A binder for this site on CheX, a chemotaxis protein from a Deltaproteobacteria bacterium, faces a mixed chemical problem. The mostly helical surface sets oily methionines and leucines beside acidic side chains, which are costly to strip of water. Every structure and effect described here comes from a structure prediction model, with no binding measured.

Target sequence: MRTAVEAKMSTAAELCQNVQDLFGEAVSRALADIFSEMIPLPLGAAGDVEKRPEQFEDGFSALVGFVGDRRGLFGIHCNRELGQQCYQAMLGMDDDGTDEDIRDLVGEVANMLAGGVKAFLLDTGMSIEIAVPQVFSGGRYQVYLPAGGRWNGWVFQVNDAEILVELKLLD

The starting binder is a 113-residue nanobody: DVQLVESGGGLVQPGGSLRLSCAASESSFDLSNMAWYRQGPGEQRELVAVILGSNFRYYADSVKGRFTISRDNAKNMVYLLMSNLRPEDTAVYYCNRLRGEPWGQGTQVTVSS

A model of the two together, with the target as the first chain:
Amino acid sequence: MRTAVEAKMSTAAELCQNVQDLFGEAVSRALADIFSEMIPLPLGAAGDVEKRPEQFEDGFSALVGFVGDRRGLFGIHCNRELGQQCYQAMLGMDDDGTDEDIRDLVGEVANMLAGGVKAFLLDTGMSIEIAVPQVFSGGRYQVYLPAGGRWNGWVFQVNDAEILVELKLLD
Amino acid sequence: DVQLVESGGGLVQPGGSLRLSCAASESSFDLSNMAWYRQGPGEQRELVAVILGSNFRYYADSVKGRFTISRDNAKNMVYLLMSNLRPEDTAVYYCNRLRGEPWGQGTQVTVSS
């Protein structure tokens, strides 16, 4: 029988691990729905990422903060070519779009991903509120996340490229 | 099985305005990824406007600044507000899910000079 201190510490560790697994499942389901319903490109199975990239090149990124029963951020990242392919596939047209068009798409994908995660977590009894996505792009850039907490990343293969989804869980 | 019914078309002079409506037959129908298309005489159907989620909108170059797509989930409706109409906007207009099928009958818009 564990002491109250040991029970609290062990329970917190188990809850963190369980919460990360729930977020991973939520992310995978939400992204699959987006690609089955809106962006008709094959989405590969998720692969775990052990190391967060130090920087991104020629790409688009969106961050979505959340608060509530848990606090943290989601990030979604893709390179320019994949962003253009998603835009073309979604519209059913041979049009690369402008950078503004791709940023708007990536922002809406981030919004839908976060919304899908929120809906999934609510069904498990966890409530979070989603902030408006912040979108970045550039030839070479860094995306800064708050210090502390626990980071997880997942890559999803799409054509010859990948989408990185990340989670920074602060509480 | 859900029916999408277009309405609001008509005959209008150049420079005029029209608002097209798209009614979904069931209130549970998800309107998050809807589009308007048009098909002019002897032409292929072309994408005119897209409404995706909360913030994403797309407009064909030929209608940018003149057309506005919108959605009212409470009324289960999607709209296309067309202003400053030109003769080349003459077409049958259709609403659908983005890349969806099947097509409804559409609503005729005629802009006569």

Numbering runs sequentially along each chain rather than following an antibody scheme. All substitutions are in the binder, and each candidate is compared with its parent, the best design so far.

## Candidate 1: positions 33 and 58

Tighter or looser binding after p.Asn33Asp with p.Tyr58Gly?

Looser, the model predicts. In the parent, Tyr58 in CDR2 lies against target Leu91 and Met93, while Asn33 in CDR1 grazes target Glu37 and Met38. The candidate docks differently: Asp33 forms a salt bridge with target Arg29, and Gly58 just reaches target Leu15. The lost ring, the new charge or both could drive the move. The parent stays.

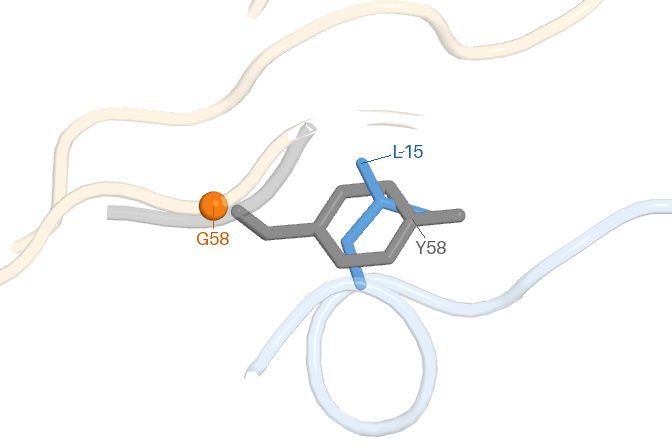
The p.Tyr58Gly site near target Leu15, with the old binder overlaid on the new pose (old side chain gray, new residue orange, target blue). These views use one predicted model apiece and draw its polar contacts as dashes; the text follows the consensus of the predictions, so the two can differ.

## Candidate 2: position 58

How does p.Tyr58Thr alter the way the binder recognises CheX?

Predicted recognition worsens greatly. No reliable pose emerges, so threonine's contacts are unknown. It is plausibly too short to cover target Leu91 and Met93 as the tyrosine ring does.

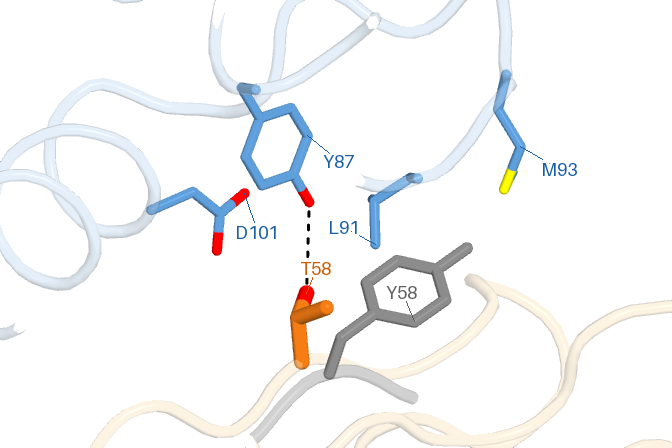
The p.Tyr58Thr substitution beside target Tyr87, Leu91 and Met93.

## Candidate 3: positions 52 and 54

Should we worry that p.Leu52Trp with p.Ser54Glu might wreck binding?

No, predicted binding improves greatly. In CDR2, Leu52 rests on target Met38, Met90 and Glu108; tryptophan keeps these and adds Glu37 and Met112. Ser54 has a backbone hydrogen bond to target Glu108, whereas Glu54 only brushes Glu108 and Asn111. The broad indole spanning several methionines seems the likelier benefit, though this pairing cannot separate the two. Both substitutions are carried forward.

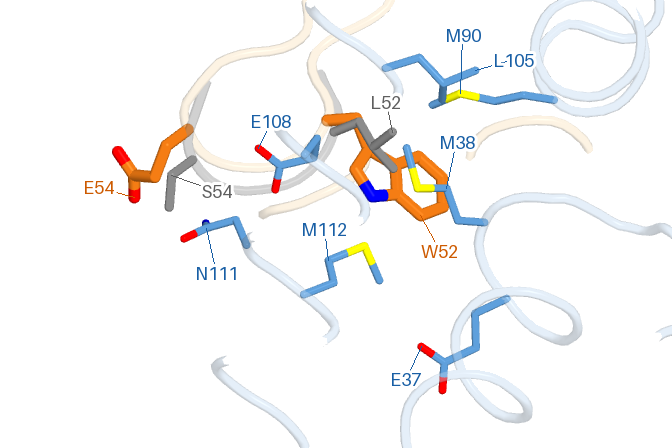
The p.Leu52Trp and p.Ser54Glu substitutions with target Met38, Met90, Glu108 and Met112.

## Candidate 4: positions 50 and 58

Is p.Val50Thr with p.Tyr58Asp likely to make the binder stickier?

No, it is predicted to be far less sticky, and its placement is uncertain. The parent's Val50 skims target Leu91, and Tyr58 covers target Leu91 and Met93. Both substitutions bring polar groups to this oily patch, probably a poor match.

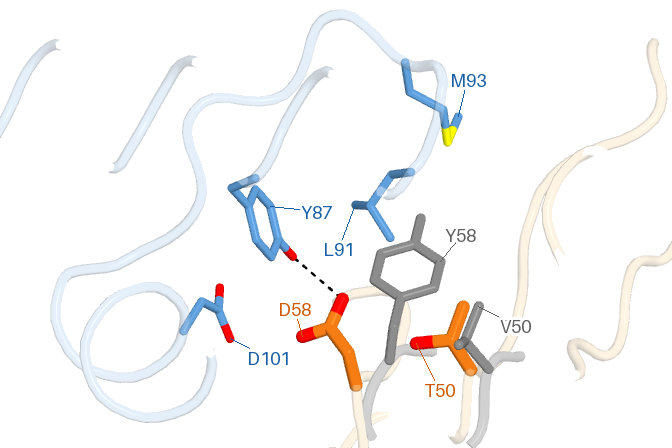
The p.Val50Thr and p.Tyr58Asp substitutions near target Leu91 and Met93.

## Candidate 5: position 56

Does p.Phe56Gln tighten or loosen binding?

It loosens predicted binding sharply. Phe56 in CDR2 nestles among target Tyr87, Met90, Leu91, Asp104 and Leu105, and glutamine retains only Asp104. Binder Trp52 trades target Glu37 for Asp104 and Leu105, but that apparently cannot replace a nonpolar ring in this hollow.

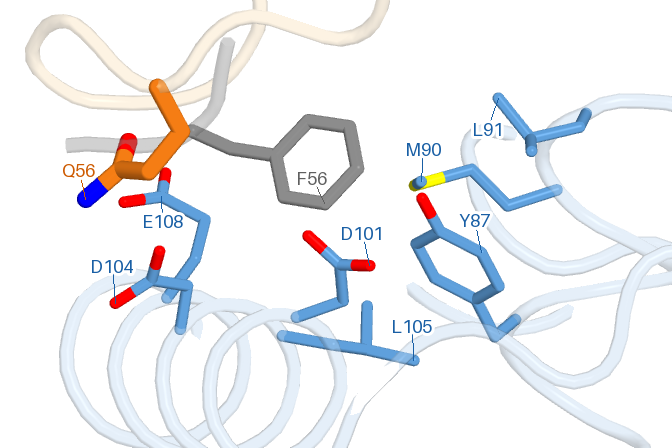
The p.Phe56Gln substitution among target Tyr87, Met90, Asp104 and Leu105.

## Candidate 6: position 53

What does p.Gly53Lys do to recognition?

Modelled recognition becomes much worse. Binder Gly53 lightly touches target Glu108, so a positive charge might seem attractive, yet no dependable complex results. The loop may need glycine's small size or backbone freedom; the contacts do not settle it.

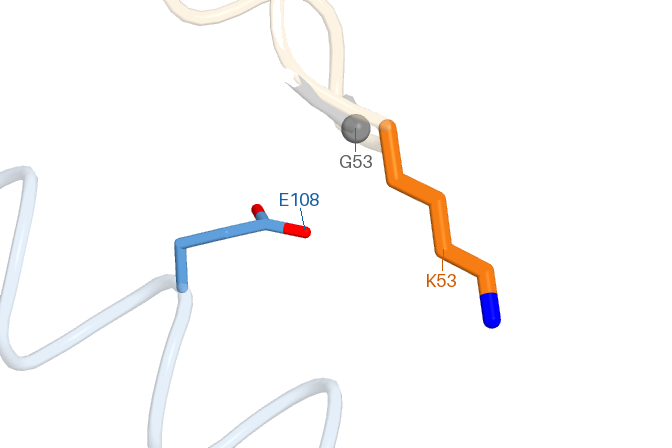
The p.Gly53Lys candidate overlaid on the parent's pose, near target Glu108.

## Candidate 7: position 58

Is there reason to fear that p.Tyr58Met harms binding?

Yes, binding is predicted to worsen greatly. Methionine keeps target Leu91 but loses Met93, which the binder's framework Leu47 picks up instead. Hydrophobicity alone seems insufficient here, suggesting that tyrosine's flat shape matters.

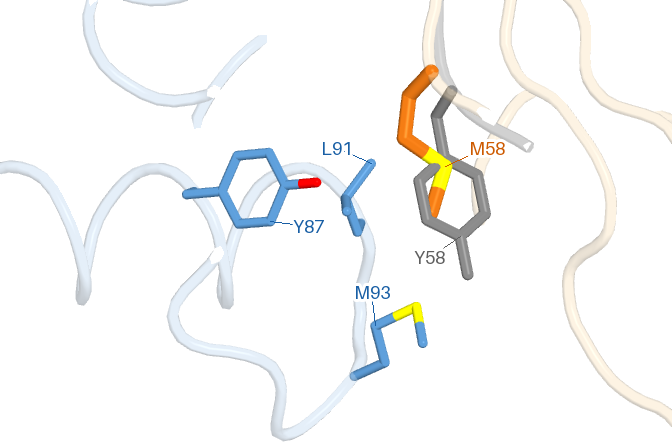
The p.Tyr58Met substitution with target Tyr87, Leu91 and Met93.

## Candidate 8: positions 52 and 99

Should p.Trp52Phe with p.Arg99His make the binder stickier?

No, it is expected to be much less sticky. Phe52 keeps most of tryptophan's partners, exchanging target Glu37 for Leu105. In CDR3, Arg99 hydrogen-bonds to the backbone of target Glu37, Met38 and Met90, while His99 bonds to that of Ala89 and Met90; both touch target Pro40. The smaller ring at 52 and the shorter reach at 99 could each contribute.

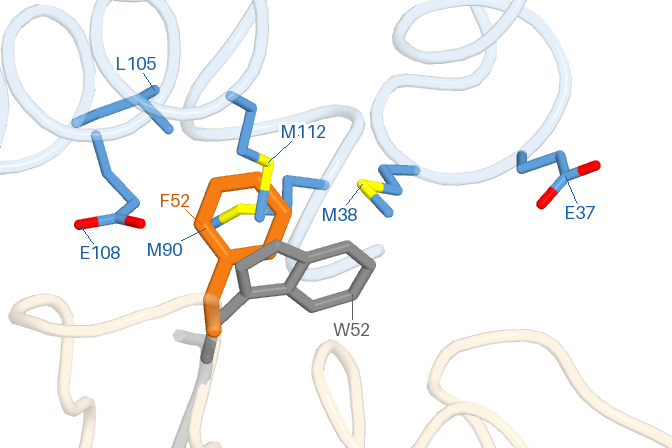
The p.Trp52Phe substitution among target Met38, Met90, Leu105 and Met112.

## Candidate 9: positions 52 and 55

Tighter or looser after p.Trp52Phe with p.Asn55Gly?

Much looser by prediction, with no trustworthy pose. The parent's Trp52 spans the target methionines, and Asn55 has a backbone hydrogen bond to target Glu108. Shrinking the ring while making the loop more flexible may unsettle CDR2.

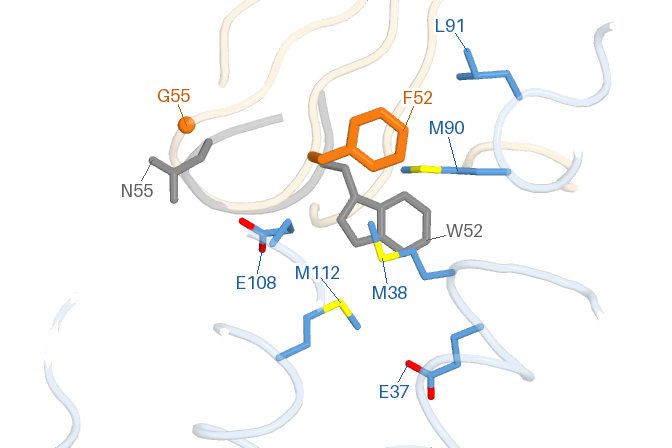
The p.Trp52Phe and p.Asn55Gly candidate overlaid on the parent's pose, with target Met38, Met90 and Glu108.

## Candidate 10: positions 53 and 58

How does recognition respond to p.Gly53Asp with p.Tyr58Glu?

It deteriorates severely in the model, which cannot place the binder with confidence. In the parent's pose, Asp53 would approach the like charge of target Glu108, and Glu58 would face nonpolar target Leu91 and Met93. Either could be costly.

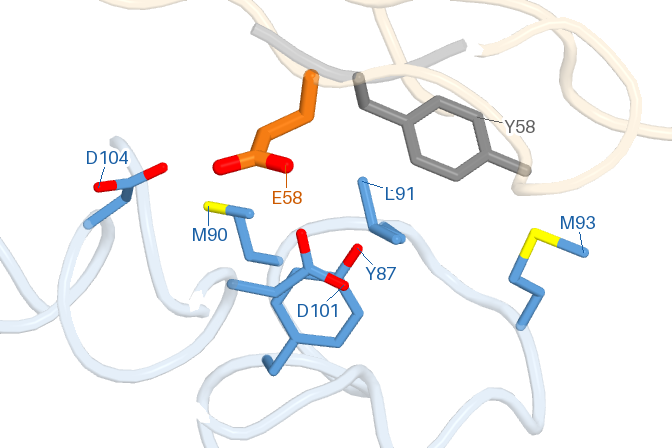
The p.Tyr58Glu substitution near target Leu91, Met93 and Asp101.

## Candidate 11: position 58

Should we be concerned about p.Tyr58Ser?

Yes, binding is predicted to worsen. Serine gives up the ring's contacts with target Leu91 and Met93 but hydrogen-bonds to target Tyr87, while binder Leu47 and Val50 gain contacts on the vacated patch. This may soften the loss, but the parent stays.

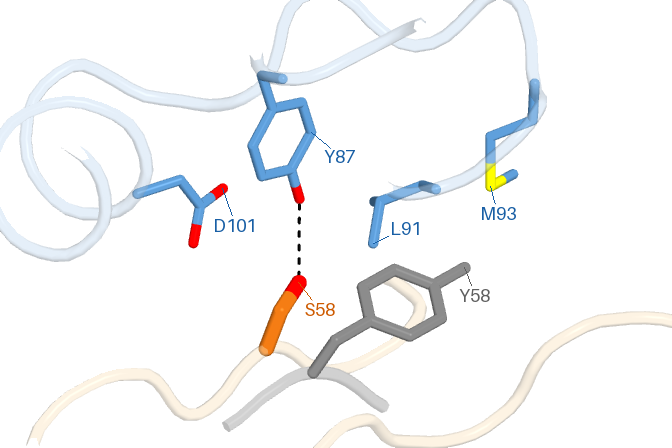
The p.Tyr58Ser substitution beside target Tyr87, Leu91 and Met93.

## Candidate 12: position 55

Is p.Asn55Ile likely to make the binder stickier?

Yes, it is predicted to be stickier. Isoleucine preserves the backbone hydrogen bond to target Glu108 and adds packing against target Asp104, Gly107, Glu108 and Pro133. A branched hydrocarbon probably suits the surface left open by the target's glycine. Elsewhere, binder Trp52 gains target Ile34 and Leu105, and binder Asn33 settles on target Met38, although binder Trp52 and Arg99 both release target Glu37. This becomes the parent.

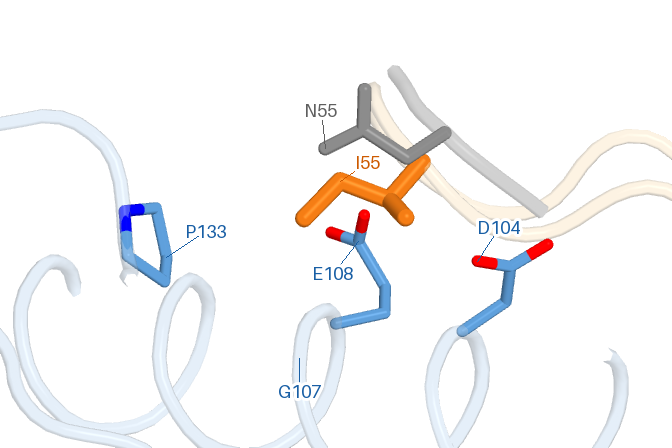
The p.Asn55Ile substitution with target Asp104, Gly107, Glu108 and Pro133.

## Candidate 13: positions 54 and 56

Is binding tighter or looser with p.Glu54Asn and p.Phe56Tyr?

Far looser, as computed, and the pose is unresolved. In this parent, Glu54 has a backbone hydrogen bond to target Glu108, and Phe56 sits against target Tyr87, Met90 and Leu105, among others. An added hydroxyl may fit poorly there, but the change at 54 cannot be excluded.

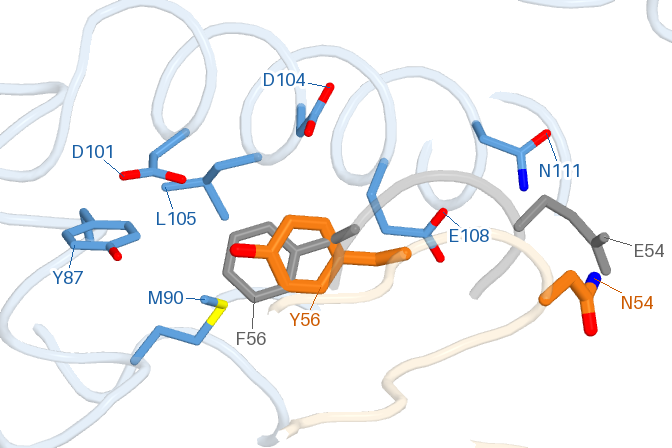
The p.Glu54Asn and p.Phe56Tyr substitutions with target Tyr87, Leu105, Glu108 and Asn111.

## Candidate 14: position 33

How does p.Asn33Leu alter recognition?

Predicted recognition improves. Both side chains lean on target Met38, but leucine offers hydrocarbon in place of a polar amide, presumably a better partner for methionine. Binder Val50 also closes on target Leu91, while binder Trp52 loses target Leu105. The substitution is carried forward.

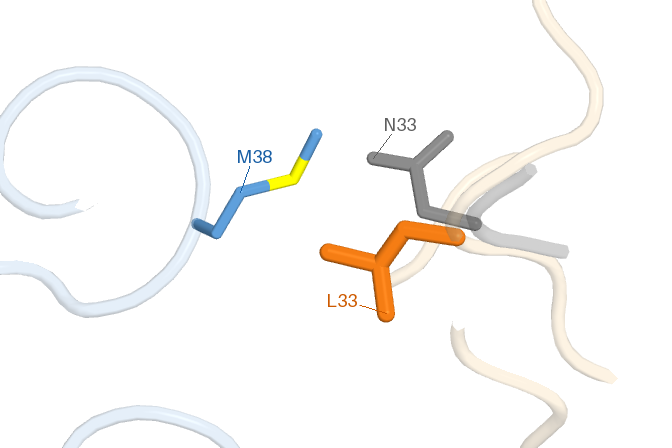
The p.Asn33Leu substitution beside target Met38.

## Candidate 15: position 56

Might p.Phe56Glu wreck binding?

Yes, a large loss is predicted, and no credible pose remains. Glutamate would put a negative charge beside target Asp104 and remove the ring from target Tyr87, Met90 and Leu105. As with glutamine, a polar group seems unwelcome.

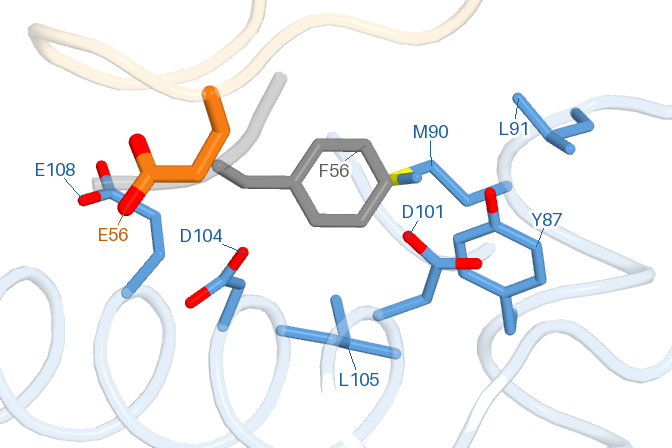
The p.Phe56Glu substitution among target Tyr87, Met90, Asp104 and Leu105.

## Candidate 16: positions 33 and 52

Would p.Leu33Phe with p.Trp52Leu give a stickier binder?

No, a less sticky one is predicted. Phe33 still meets target Met38, but Leu52 loses tryptophan's contacts with target Ile34, Ile39 and Val109. That points to reduced coverage at 52, without clearing the bulkier residue at 33.

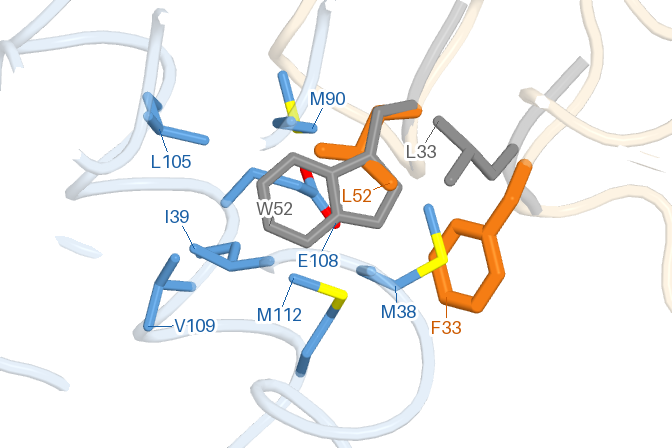
The p.Leu33Phe and p.Trp52Leu substitutions with target Met38, Ile39, Met90 and Val109.

## Candidate 17: positions 98 and 99

Tighter or looser binding after p.Leu98Trp with p.Arg99Met?

Far looser in the prediction, with no secure placement. The parent's Leu98 presses on target Met90, while Arg99 bonds to that residue's backbone and lies against target Pro40. Methionine's side chain cannot donate that hydrogen bond, and tryptophan may be too bulky. The parent stays.

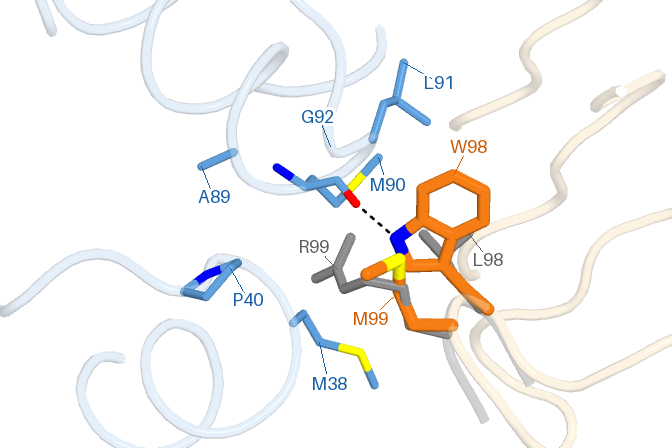
The p.Leu98Trp and p.Arg99Met substitutions near target Met38, Pro40 and Met90.

## What the predictions favour

The best design is candidate 14, combining p.Asn33Leu, p.Leu52Trp, p.Ser54Glu and p.Asn55Ile. Its interface is confidently modelled, and it is predicted to bind far better than the starting nanobody.

Its sequence: DVQLVESGGGLVQPGGSLRLSCAASESSFDLSLMAWYRQGPGEQRELVAVIWGEIFRYYADSVKGRFTISRDNAKNMVYLLMSNLRPEDTAVYYCNRLRGEPWGQGTQVTVSS

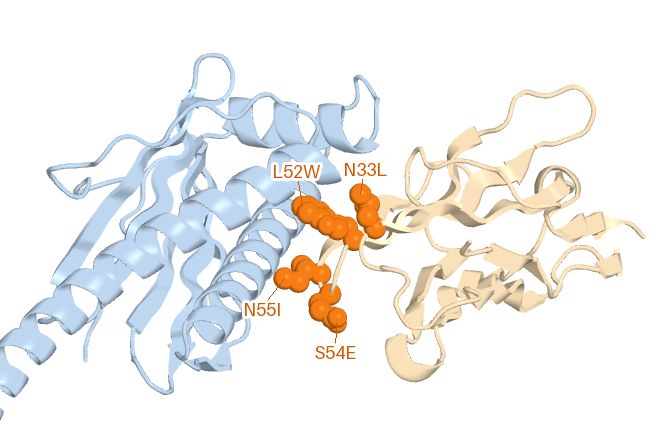
The final complex, with CheX pale blue, the binder pale orange and the substituted side chains as orange spheres.

The predictions favour an interface carried by aromatic residues in the binder's CDR2: tryptophan at 52 across target Met38, Met90 and Met112, phenylalanine at 56 against target Tyr87 and Leu105, and tyrosine at 58 over target Leu91 and Met93. Around this core they prefer aliphatic side chains to asparagine at binder positions 33 and 55. The best design meets acidic target Glu108 through packing and backbone hydrogen bonds at binder positions 54 and 55. Binder Leu98 and Arg99 appear worth keeping, although they are changed only in paired substitutions.

The predictions disfavour shrinking the ring at 52, placing polar or acidic side chains at 56, removing the ring at 58, and replacing binder Gly53 with a charged residue.